The starting design is an antibody Fv directed at a DUF6968 family protein from the Burkholderia cepacia complex.

Target sequence: MRKAPMNELRPISHNFSTLVASRNFEFFKDGVSSVILVEVGVPVQDVETIIDLDWRCPVRITDGKLIKVYCAIGVDSYQSLALAFRLVRNILEERAADRGGEIRFLESNSPENLYDC

Starting design: VH: EVQLVQSGAEVKKPGESLKISCKGSGYDFTLFYIGWVRQMPGKGLEWMGMINPLDSETYYSEKFKVQVTISADKSISTAYLQWSSLKASDTAMYYCARGIVDSPYALGYWGQGTLVTVSS VL: DIVMTQTPLSLSVTPGQPASISCRSSQSLLDSDGNNLLHWYLQKPGQSPQLLIYEASNRASGVPDRFSGSGSGTDFTLKISRVEAEDVGVYYCMQSIQGPFTFGQGTKVEIK

In silico complex, binder last:
């Protein structure tokens, strides 16, 4: 039996460099709207695991003056990218609930129109 | 709203098996690790390990690695903590927890806890 | 494993007065992005822990601004500018720079 070294769990990078896709979402509350810009970046294979390297897909969200990068983790670039779009949905829904408002895109609040799946 | 709901309190005898559960709702269960934290009576918090529900990859604190099994069933948004043979020293409160989006390992959502009492 | 040492282990505070809790780690908690992976929790009597501060200095959602965190590397501080009765409980720091994640021993805060 071999004990895993101190690097068994490593911090995940939040670097964002190359854009893949973006969308301007609208946040509505009490008749006031604001824009949330979501940018999805190129997946990068730099996430250390016990066995090998996994992929992260960066998502940069600009919400007023706040800019934050998040990462979706997948076993390959395809999965990390697919999970990034699910992560976008999760972030926006949690923020809308926390703030007591709703997310819209092209005047729609239906999940199918907001997130295209 | 994000919720983690744990199974109810358990009273067990040494040598019995046990599997306790943590059901996540209000979010995409596969996007976030689920961690398990032990609190022995009157003591502090101890991180036991965590699981990525997407692929069931598990990470254990060495102290707990052979004592418990962490698992998940993503089809029902549920994580599990289980013992094959309980000991009196397993008497504790057990919490599941999920990280926040802004910092995946910062535990921002906690279950209500499952009290496990193991006595003869 | 990274050892997290909290001081004091117990703190008795007059309502309305400030409180300060120190957390020291045996290794740097600074990641390659410049973030300190140190988080603070409060466990009120009879309740689950709740996240107060993440990554050394960011307040979690819903946490009053009387709570603030500071520090970098190995030395971190949680401050409560005016302690209220609802702030009673045990405060824990936790590192997440490497597995296994580890908590400090806890600091019990009581009202005098």
């Amino acid at each position: 039996m071999r004990k895993a070294p101190m690097n068994e769990l490593r911090p995940i990078s939040h670097n964002f460099s190359t854009l893949v896709a973006s969308r301007n979402f609208e946040f509505f509350k009490d008749g006031v709207s604001s824009v949330i810009l979501v940018e999805v970046g190129v997946p990068v294979q730099d996430v250390e695991t016990i066995i090998d390297l996994d992929w992260r897909c960066p998502v940069r969200i600009t919400d007023g003056k706040l800019i934050k990068v998040y990462c979706a983790i997948g076993v390959d670039s395809y999965q990390s990218l697919a999970l990034a779009f699910r992560l976008v949905r999760n972030i926006l829904e949690e923020r809308a609930a926390d703030r007591g408002g709703e997310i819209r895109f092209l005047e729609s609040n239906s999940p199918e129109n907001l997130y295209d799946c | 709203e994000v919720q983690l709901v744990q199974s109810g309190a358990e009273v067990k005898k040494p040598g019995e098996s046990l599997k306790i559960s943590c059901k996540g709702s209000g979010y995409d269960f596969t996007l976030f690790y689920i961690g398990w934290v032990r609190q022995m009576p009157g003591k502090g918090l101890e991180w036991m390990g965590m699981i990525n529900p997407l692929d069931s990859e598990t990470y254990y604190s060495e102290k707990f690695k052979v004592q418990v099994t962490i698992s998940a069933d993503k089809s029902i948004s549920t994580a599990y903590l289980q013992w094959s043979s309980l000991k009196a020293s397993d008497t504790a409160m057990y919490y599941c927890a999920r990280g926040i989006v802004d910092s995946p390992y910062a535990l921002g959502y906690w279950g209500q806890g499952t009290l496990v009492t193991v006595s003869s | 494993d990274i050892v997290m040492t909290q001081t004091p282990l117990s703190l008795s505070v007059t309502p309305g007065q400030p409180a300060s809790i120190s957390c020291r780690s045996s290794q740097s908690l600074l990641d390659s992005d410049g973030n300190n992976l140190l988080h603070w929790y409060l466990q009120k009597p009879g309740q689950s822990p709740q996240l107060l501060i993440y990554e050394a200095s960011n307040r979690a959602s819903g946490v009053p601004d009387r709570f603030s965190g500071s520090g970098s590397g190995t030395d971190f501080t949680l401050k409560i500018s005016r302690v209220e009765a609802e702030d009673v409980g045990v405060y824990y720091c936790m590192q997440s720079i490497q597995g296994p994640f580890t908590f400090g021993q806890g600091t019990k805060v009581e009202i005098k």

All structures and binding outcomes here come from computation, and none has been measured. Binder residues are marked HC (heavy chain) or LC (light chain), and unmarked residues belong to the target. Numbering runs sequentially along each chain rather than by an antibody scheme.

The heavy chain lies against a helical face of the target. In CDR-H1, HC Asp28 forms a salt bridge with Arg86, HC Thr30 hydrogen-bonds to the same arginine, and HC Leu31 and HC Phe32 rest against the helix around Asn90. CDR-H3 spans helix and strand: HC Arg98 pairs with Glu94, HC Val101 touches Tyr70 and Ile91, and HC Asp102 meets Lys68 and Tyr70. The target's N-terminal loop, from Leu9 to Ser13, runs past CDR-H2 and the light chain.

## Design 1: HC Arg98Leu

With HC Arg98Leu, at the base of CDR-H3, the design ranks lower than the start. The arginine forms a salt bridge with target Glu94, which a shorter, uncharged leucine cannot supply. The variant has no reliably predicted pose, so the missing charge pair is a likely cause inferred from the starting structure.

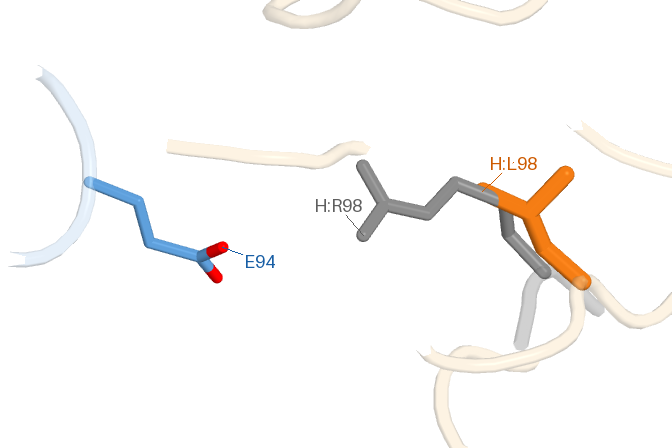
HC Arg98Leu beside target Glu94, with the old side chain in gray, the new one in orange and the target in blue. Only one of the repeated predictions is pictured each time, with dashes for its possible hydrogen bonds; the text follows the consensus of the predictions, so the two can differ.

## Design 2: HC Tyr27Phe/Leu31Asn

The CDR-H1 pair HC Tyr27Phe/Leu31Asn is inferior to the start by the score. HC Tyr27 only grazes Asn90 and Glu94, whereas HC Leu31 lies against Leu83, Arg86, Leu87 and Asn90. A polar asparagine probably suits that partly hydrophobic patch poorly. However, the variant cannot be placed with confidence, and the effects of the two mutations are not separated.

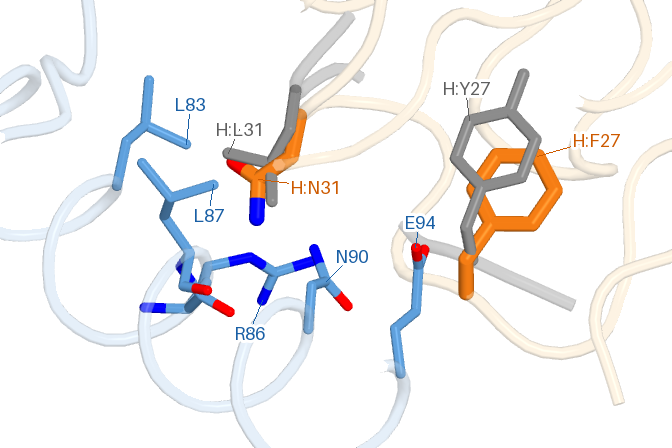
HC Tyr27Phe/Leu31Asn with target Leu83, Arg86, Leu87, Asn90 and Glu94.

## Design 3: HC Glu57Lys/Ser103Phe

HC Glu57Lys/Ser103Phe ranks lower, leaving the start as the running best. HC Glu57 in CDR-H2 sits near the like charge of target Asp54, so a lysine might be expected to relieve repulsion. HC Ser103 in CDR-H3 has no consistent target contact. No dependable pose emerges for the variant, and the contacts do not explain the drop.

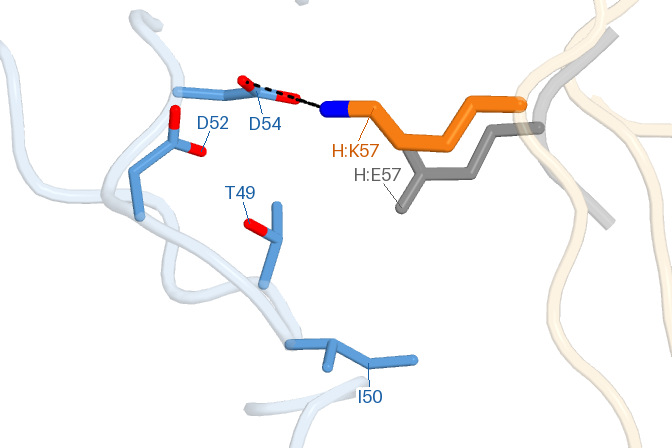
HC Glu57Lys with target Thr49, Ile50, Asp52 and Asp54.

## Design 4: HC Leu31Ile/LC Asp33Glu

HC Leu31Ile/LC Asp33Glu ranks higher than the start and becomes the running best. In CDR-L1, LC Asp33 touches Ser13. Glutamate keeps that contact and also reaches His14, resting against it and hydrogen-bonding to both its backbone and its side chain. The extra methylene plausibly provides the reach. HC Ile31 retains Arg86, Leu87 and Asn90 but loses Leu83. The pose also shifts, and neither mutation can take the credit alone.

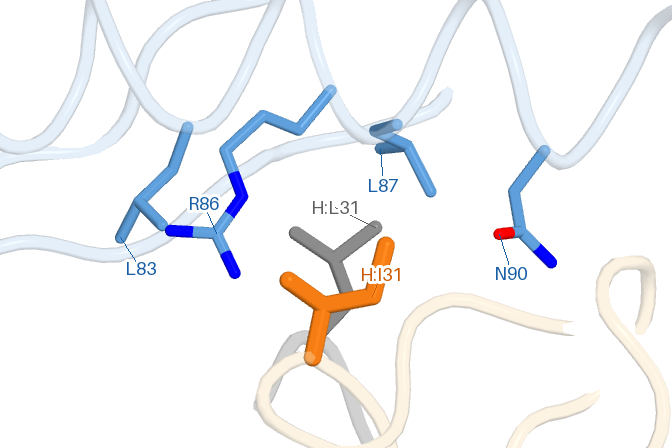
HC Leu31Ile with target Leu83, Arg86, Leu87 and Asn90.

## Design 5: HC Ile31Leu/LC Gly99Val

By the score, HC Ile31Leu/LC Gly99Val is superior to design 4, and both mutations are carried forward. The restored HC Leu31 touches the same residues as the isoleucine did. In CDR-L3, LC Gly99 merely brushes Asn7 and Leu9, while valine settles against Leu9. Elsewhere, HC Leu54 loses contact with Leu83. Covering the hydrophobic Leu9 is a reasonable explanation for the gain, although the valine is not tested alone.

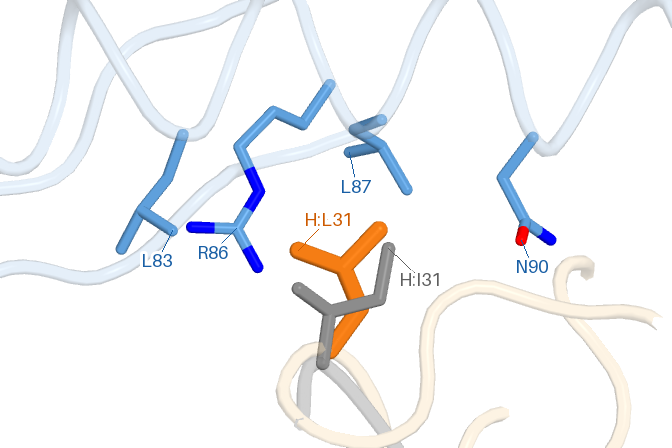
HC Ile31Leu with target Leu83, Arg86, Leu87 and Asn90.

## Design 6: HC Ser103Phe/LC Val99Gly

Introducing HC Ser103Phe/LC Val99Gly gives a design that ranks lower than design 5. Back at glycine, LC position 99 again only skims Asn7 and Leu9, and HC Phe103 finds no lasting partner on the target, just as serine found none. The result fits a useful role for valine against Leu9. Still, both designs containing HC Phe103 rank lower, so it may have a cost of its own.

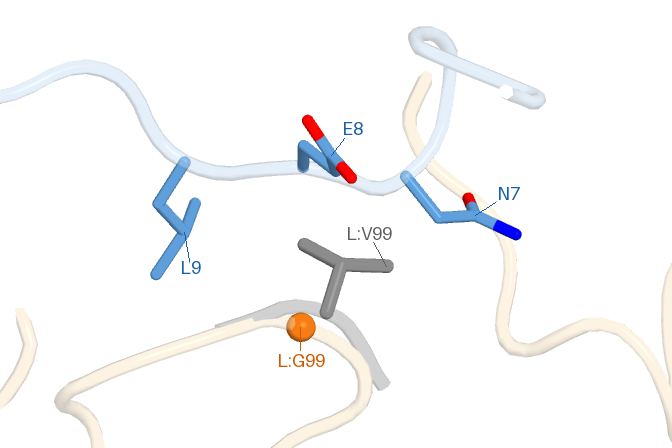
LC Val99Gly with target Asn7, Glu8 and Leu9.

## Design 7: HC Gly99Pro

HC Gly99Pro, in CDR-H3, ranks higher than design 5 and is the new running best. Neither residue makes steady contact with the target, so direct contacts do not account for the gain. Proline restricts the backbone far more than glycine does, and it may steady the loop that presents HC Arg98, HC Val101 and HC Asp102.

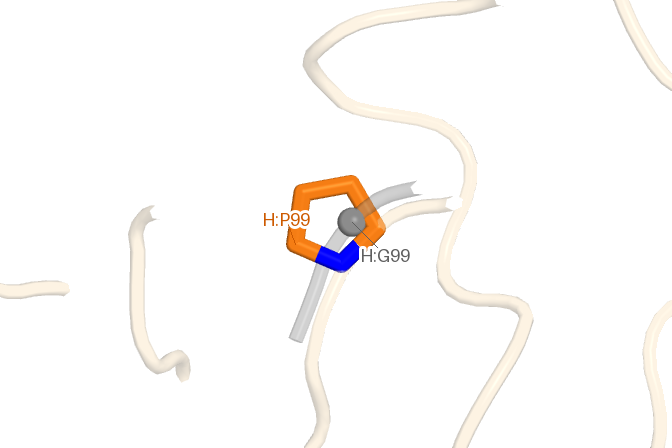
HC Gly99Pro, with no target residue near enough to be drawn.

## Design 8: LC Ser96Thr

LC Ser96Thr ranks about level with the running best and is not kept. Serine and threonine both sit at the edge of contact with Leu9 from this CDR-L3 position. The added methyl group seems to be tolerated without adding useful packing.

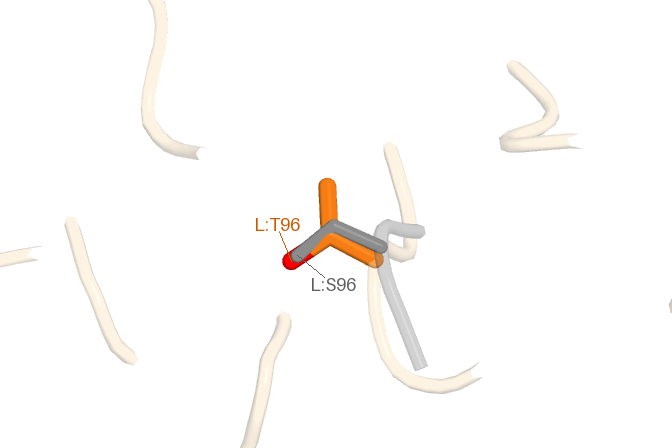
LC Ser96Thr, with no target residue within drawing distance.

## Design 9: HC Phe32Tyr/Asn52Glu

HC Phe32Tyr/Asn52Glu is inferior by the score to design 7. In CDR-H1, tyrosine keeps the phenylalanine's contact with Asn90 and adds a hydrogen bond to it, but HC Asp28 loses its backbone hydrogen bond to that residue. In CDR-H2, HC Asn52 has no stable contact, and glutamate only just reaches Arg10. HC Val101 gains contact with Glu94. The exchange at Asn90 may be unfavorable, or the new charge may be poorly compensated, but the contacts do not settle which.

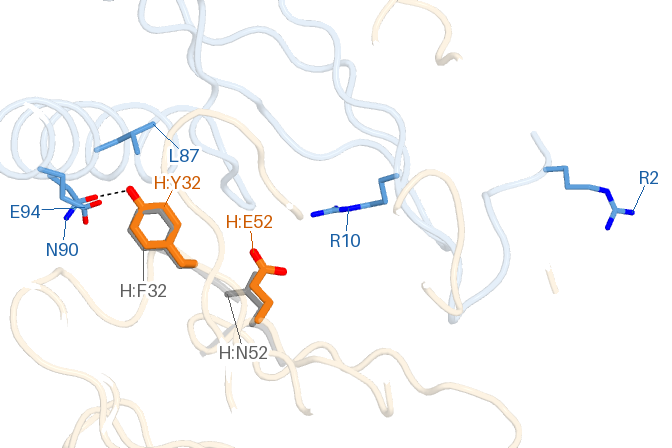
HC Phe32Tyr/Asn52Glu with target Arg2, Arg10, Leu87, Asn90 and Glu94.

## Design 10: HC Arg98His

With HC Arg98His, the design ranks far lower than the running best. No trustworthy pose is obtained. Histidine is shorter than arginine and mostly uncharged at neutral pH, so it probably cannot maintain the salt bridge to Glu94. Together with the leucine variant, this suggests that the position needs a long, positively charged side chain.

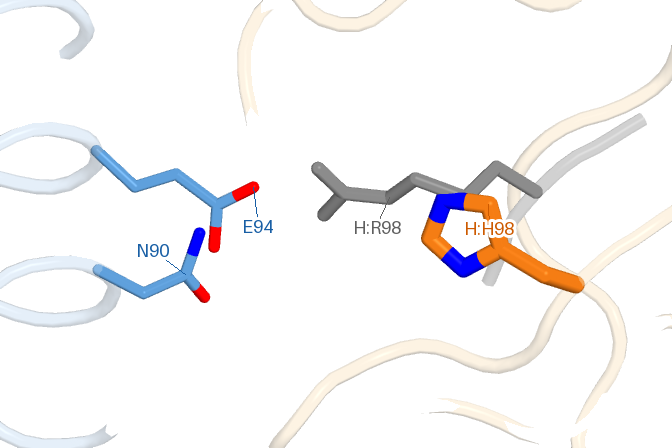
HC Arg98His with target Asn90 and Glu94.

## Design 11: HC Leu31Lys/Tyr105Ala

HC Leu31Lys/Tyr105Ala is far inferior by the score. In the running best, HC Leu31 lies against Arg86, Leu87 and Asn90, and HC Tyr105 in CDR-H3 covers Leu9. Lysine would bring a positive charge close to Arg86, and alanine would remove the ring from Leu9. Either could be costly, but the variant's placement is too uncertain to show what happens.

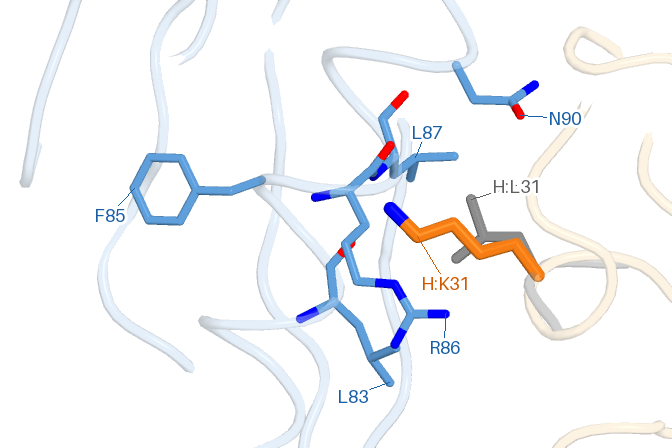
HC Leu31Lys, with the variant laid onto the earlier design's pose, beside target Leu83, Phe85, Arg86, Leu87 and Asn90.

## Design 12: LC Glu33Ile

The single mutation LC Glu33Ile ranks lower than the running best. Isoleucine touches Pro11 but gives up the glutamate's packing and hydrogen bonds at His14. A new backbone-to-backbone hydrogen bond between LC Val99 and Asn7 does not make up the difference. Because the position is isolated here, the result supports the idea that a polar link to His14 is worth more than hydrophobic contact with Pro11.

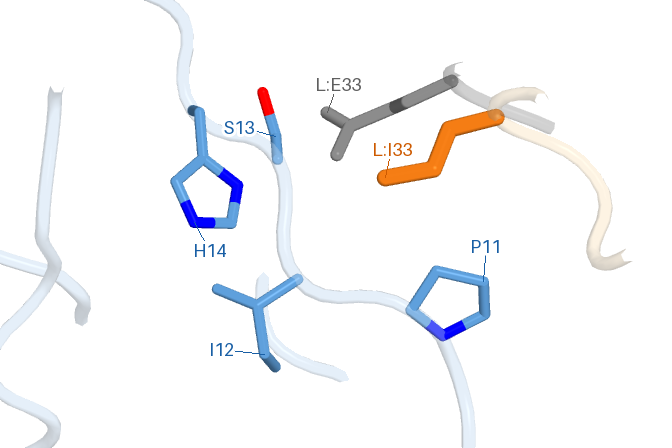
LC Glu33Ile with target Pro11, Ile12, Ser13 and His14.

## Design 13: HC Tyr59Val/LC Glu33Trp

Against the running best, HC Tyr59Val/LC Glu33Trp ranks far lower. In CDR-H2, HC Tyr59 rests on Asn7, while the smaller valine has no persistent contact. The tryptophan spreads over Pro11, Ile12 and Ser13 and hydrogen-bonds to the Pro11 backbone, but the bonds to His14 are gone.

Elsewhere, HC Asp102 gains a salt bridge with Lys68, LC Val99 gains a backbone hydrogen bond with Asn7, and HC Tyr109 loses its hydrogen bond to Glu94. The lost interactions appear to outweigh the new ones, though the cost cannot be divided between the mutations.

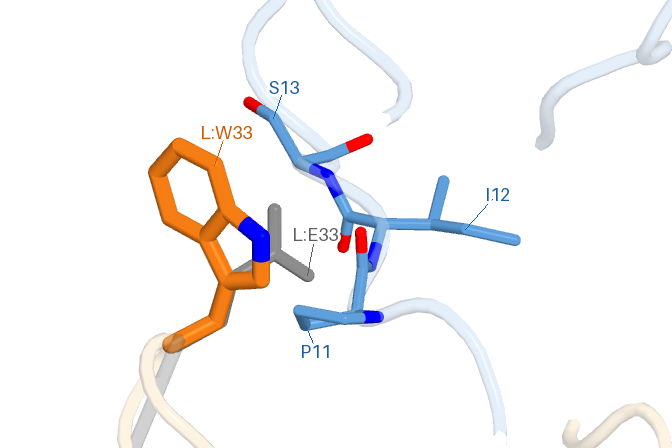
LC Glu33Trp, with the old binder laid onto the new pose, beside target Pro11, Ile12 and Ser13.

## Design 14: HC Asp102Gln

By the score, HC Asp102Gln in CDR-H3 is far inferior to the running best. Glutamine preserves the backbone hydrogen bond to Lys68, but loses the aspartate's packing against that lysine and its hydrogen bond to Tyr70. A short carboxylate probably fits this strand better than a longer, neutral amide, and its charge may also suit the nearby lysine.

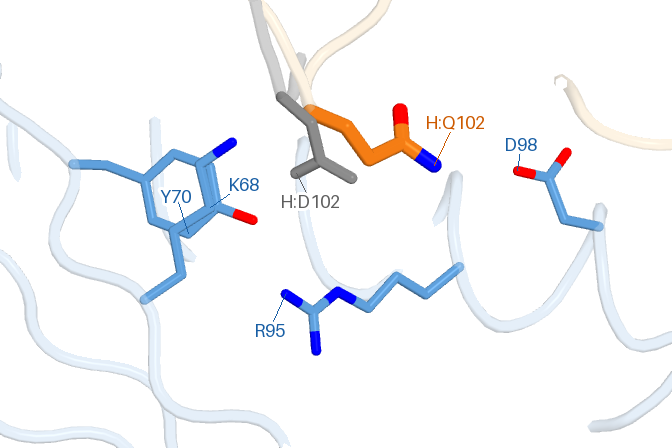
HC Asp102Gln with target Lys68, Tyr70, Arg95 and Asp98.

## What the predictions favor

The best design overall is design 7, which differs from the start by HC Gly99Pro/LC Asp33Glu/LC Gly99Val. It ranks far higher than the start, and its interface is predicted with confidence.

Its sequence: VH: EVQLVQSGAEVKKPGESLKISCKGSGYDFTLFYIGWVRQMPGKGLEWMGMINPLDSETYYSEKFKVQVTISADKSISTAYLQWSSLKASDTAMYYCARPIVDSPYALGYWGQGTLVTVSS VL: DIVMTQTPLSLSVTPGQPASISCRSSQSLLDSEGNNLLHWYLQKPGQSPQLLIYEASNRASGVPDRFSGSGSGTDFTLKISRVEAEDVGVYYCMQSIQVPFTFGQGTKVEIK

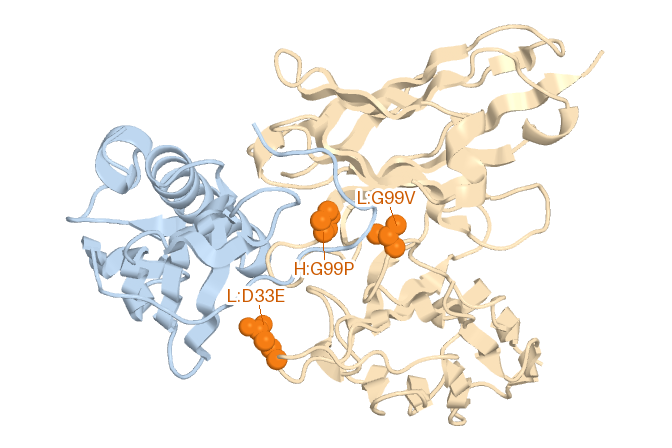
The whole final complex, with the target in pale blue, the binder in pale orange and the side chains that differ from the start as orange spheres.

On the target's helix and strand, the clearest preferences are arginine at HC 98, opposite Glu94, and aspartate at HC 102, against Lys68 and Tyr70. Between them, proline is favored over glycine at HC 99, possibly for loop shape. Single mutations support all three. Paired mutations suggest keeping an aliphatic residue at HC 31, against Arg86, Leu87 and Asn90. HC Asp28 and HC Thr30 supply polar contacts to Arg86, although neither is varied here.

Along the target's N-terminal loop, the predictions favor glutamate at LC 33 to hydrogen-bond with His14. With less certainty, they favor hydrophobic cover for Leu9, provided by LC Val99, LC Phe101 and HC Tyr105, and a tyrosine at HC 59 against Asn7.

The predictions argue against removing the charge at HC 98 or HC 102 and against trading the His14 hydrogen bonds for hydrophobic bulk at LC 33. More tentatively, they also disfavor a polar or positive residue at HC 31 and phenylalanine at HC 103.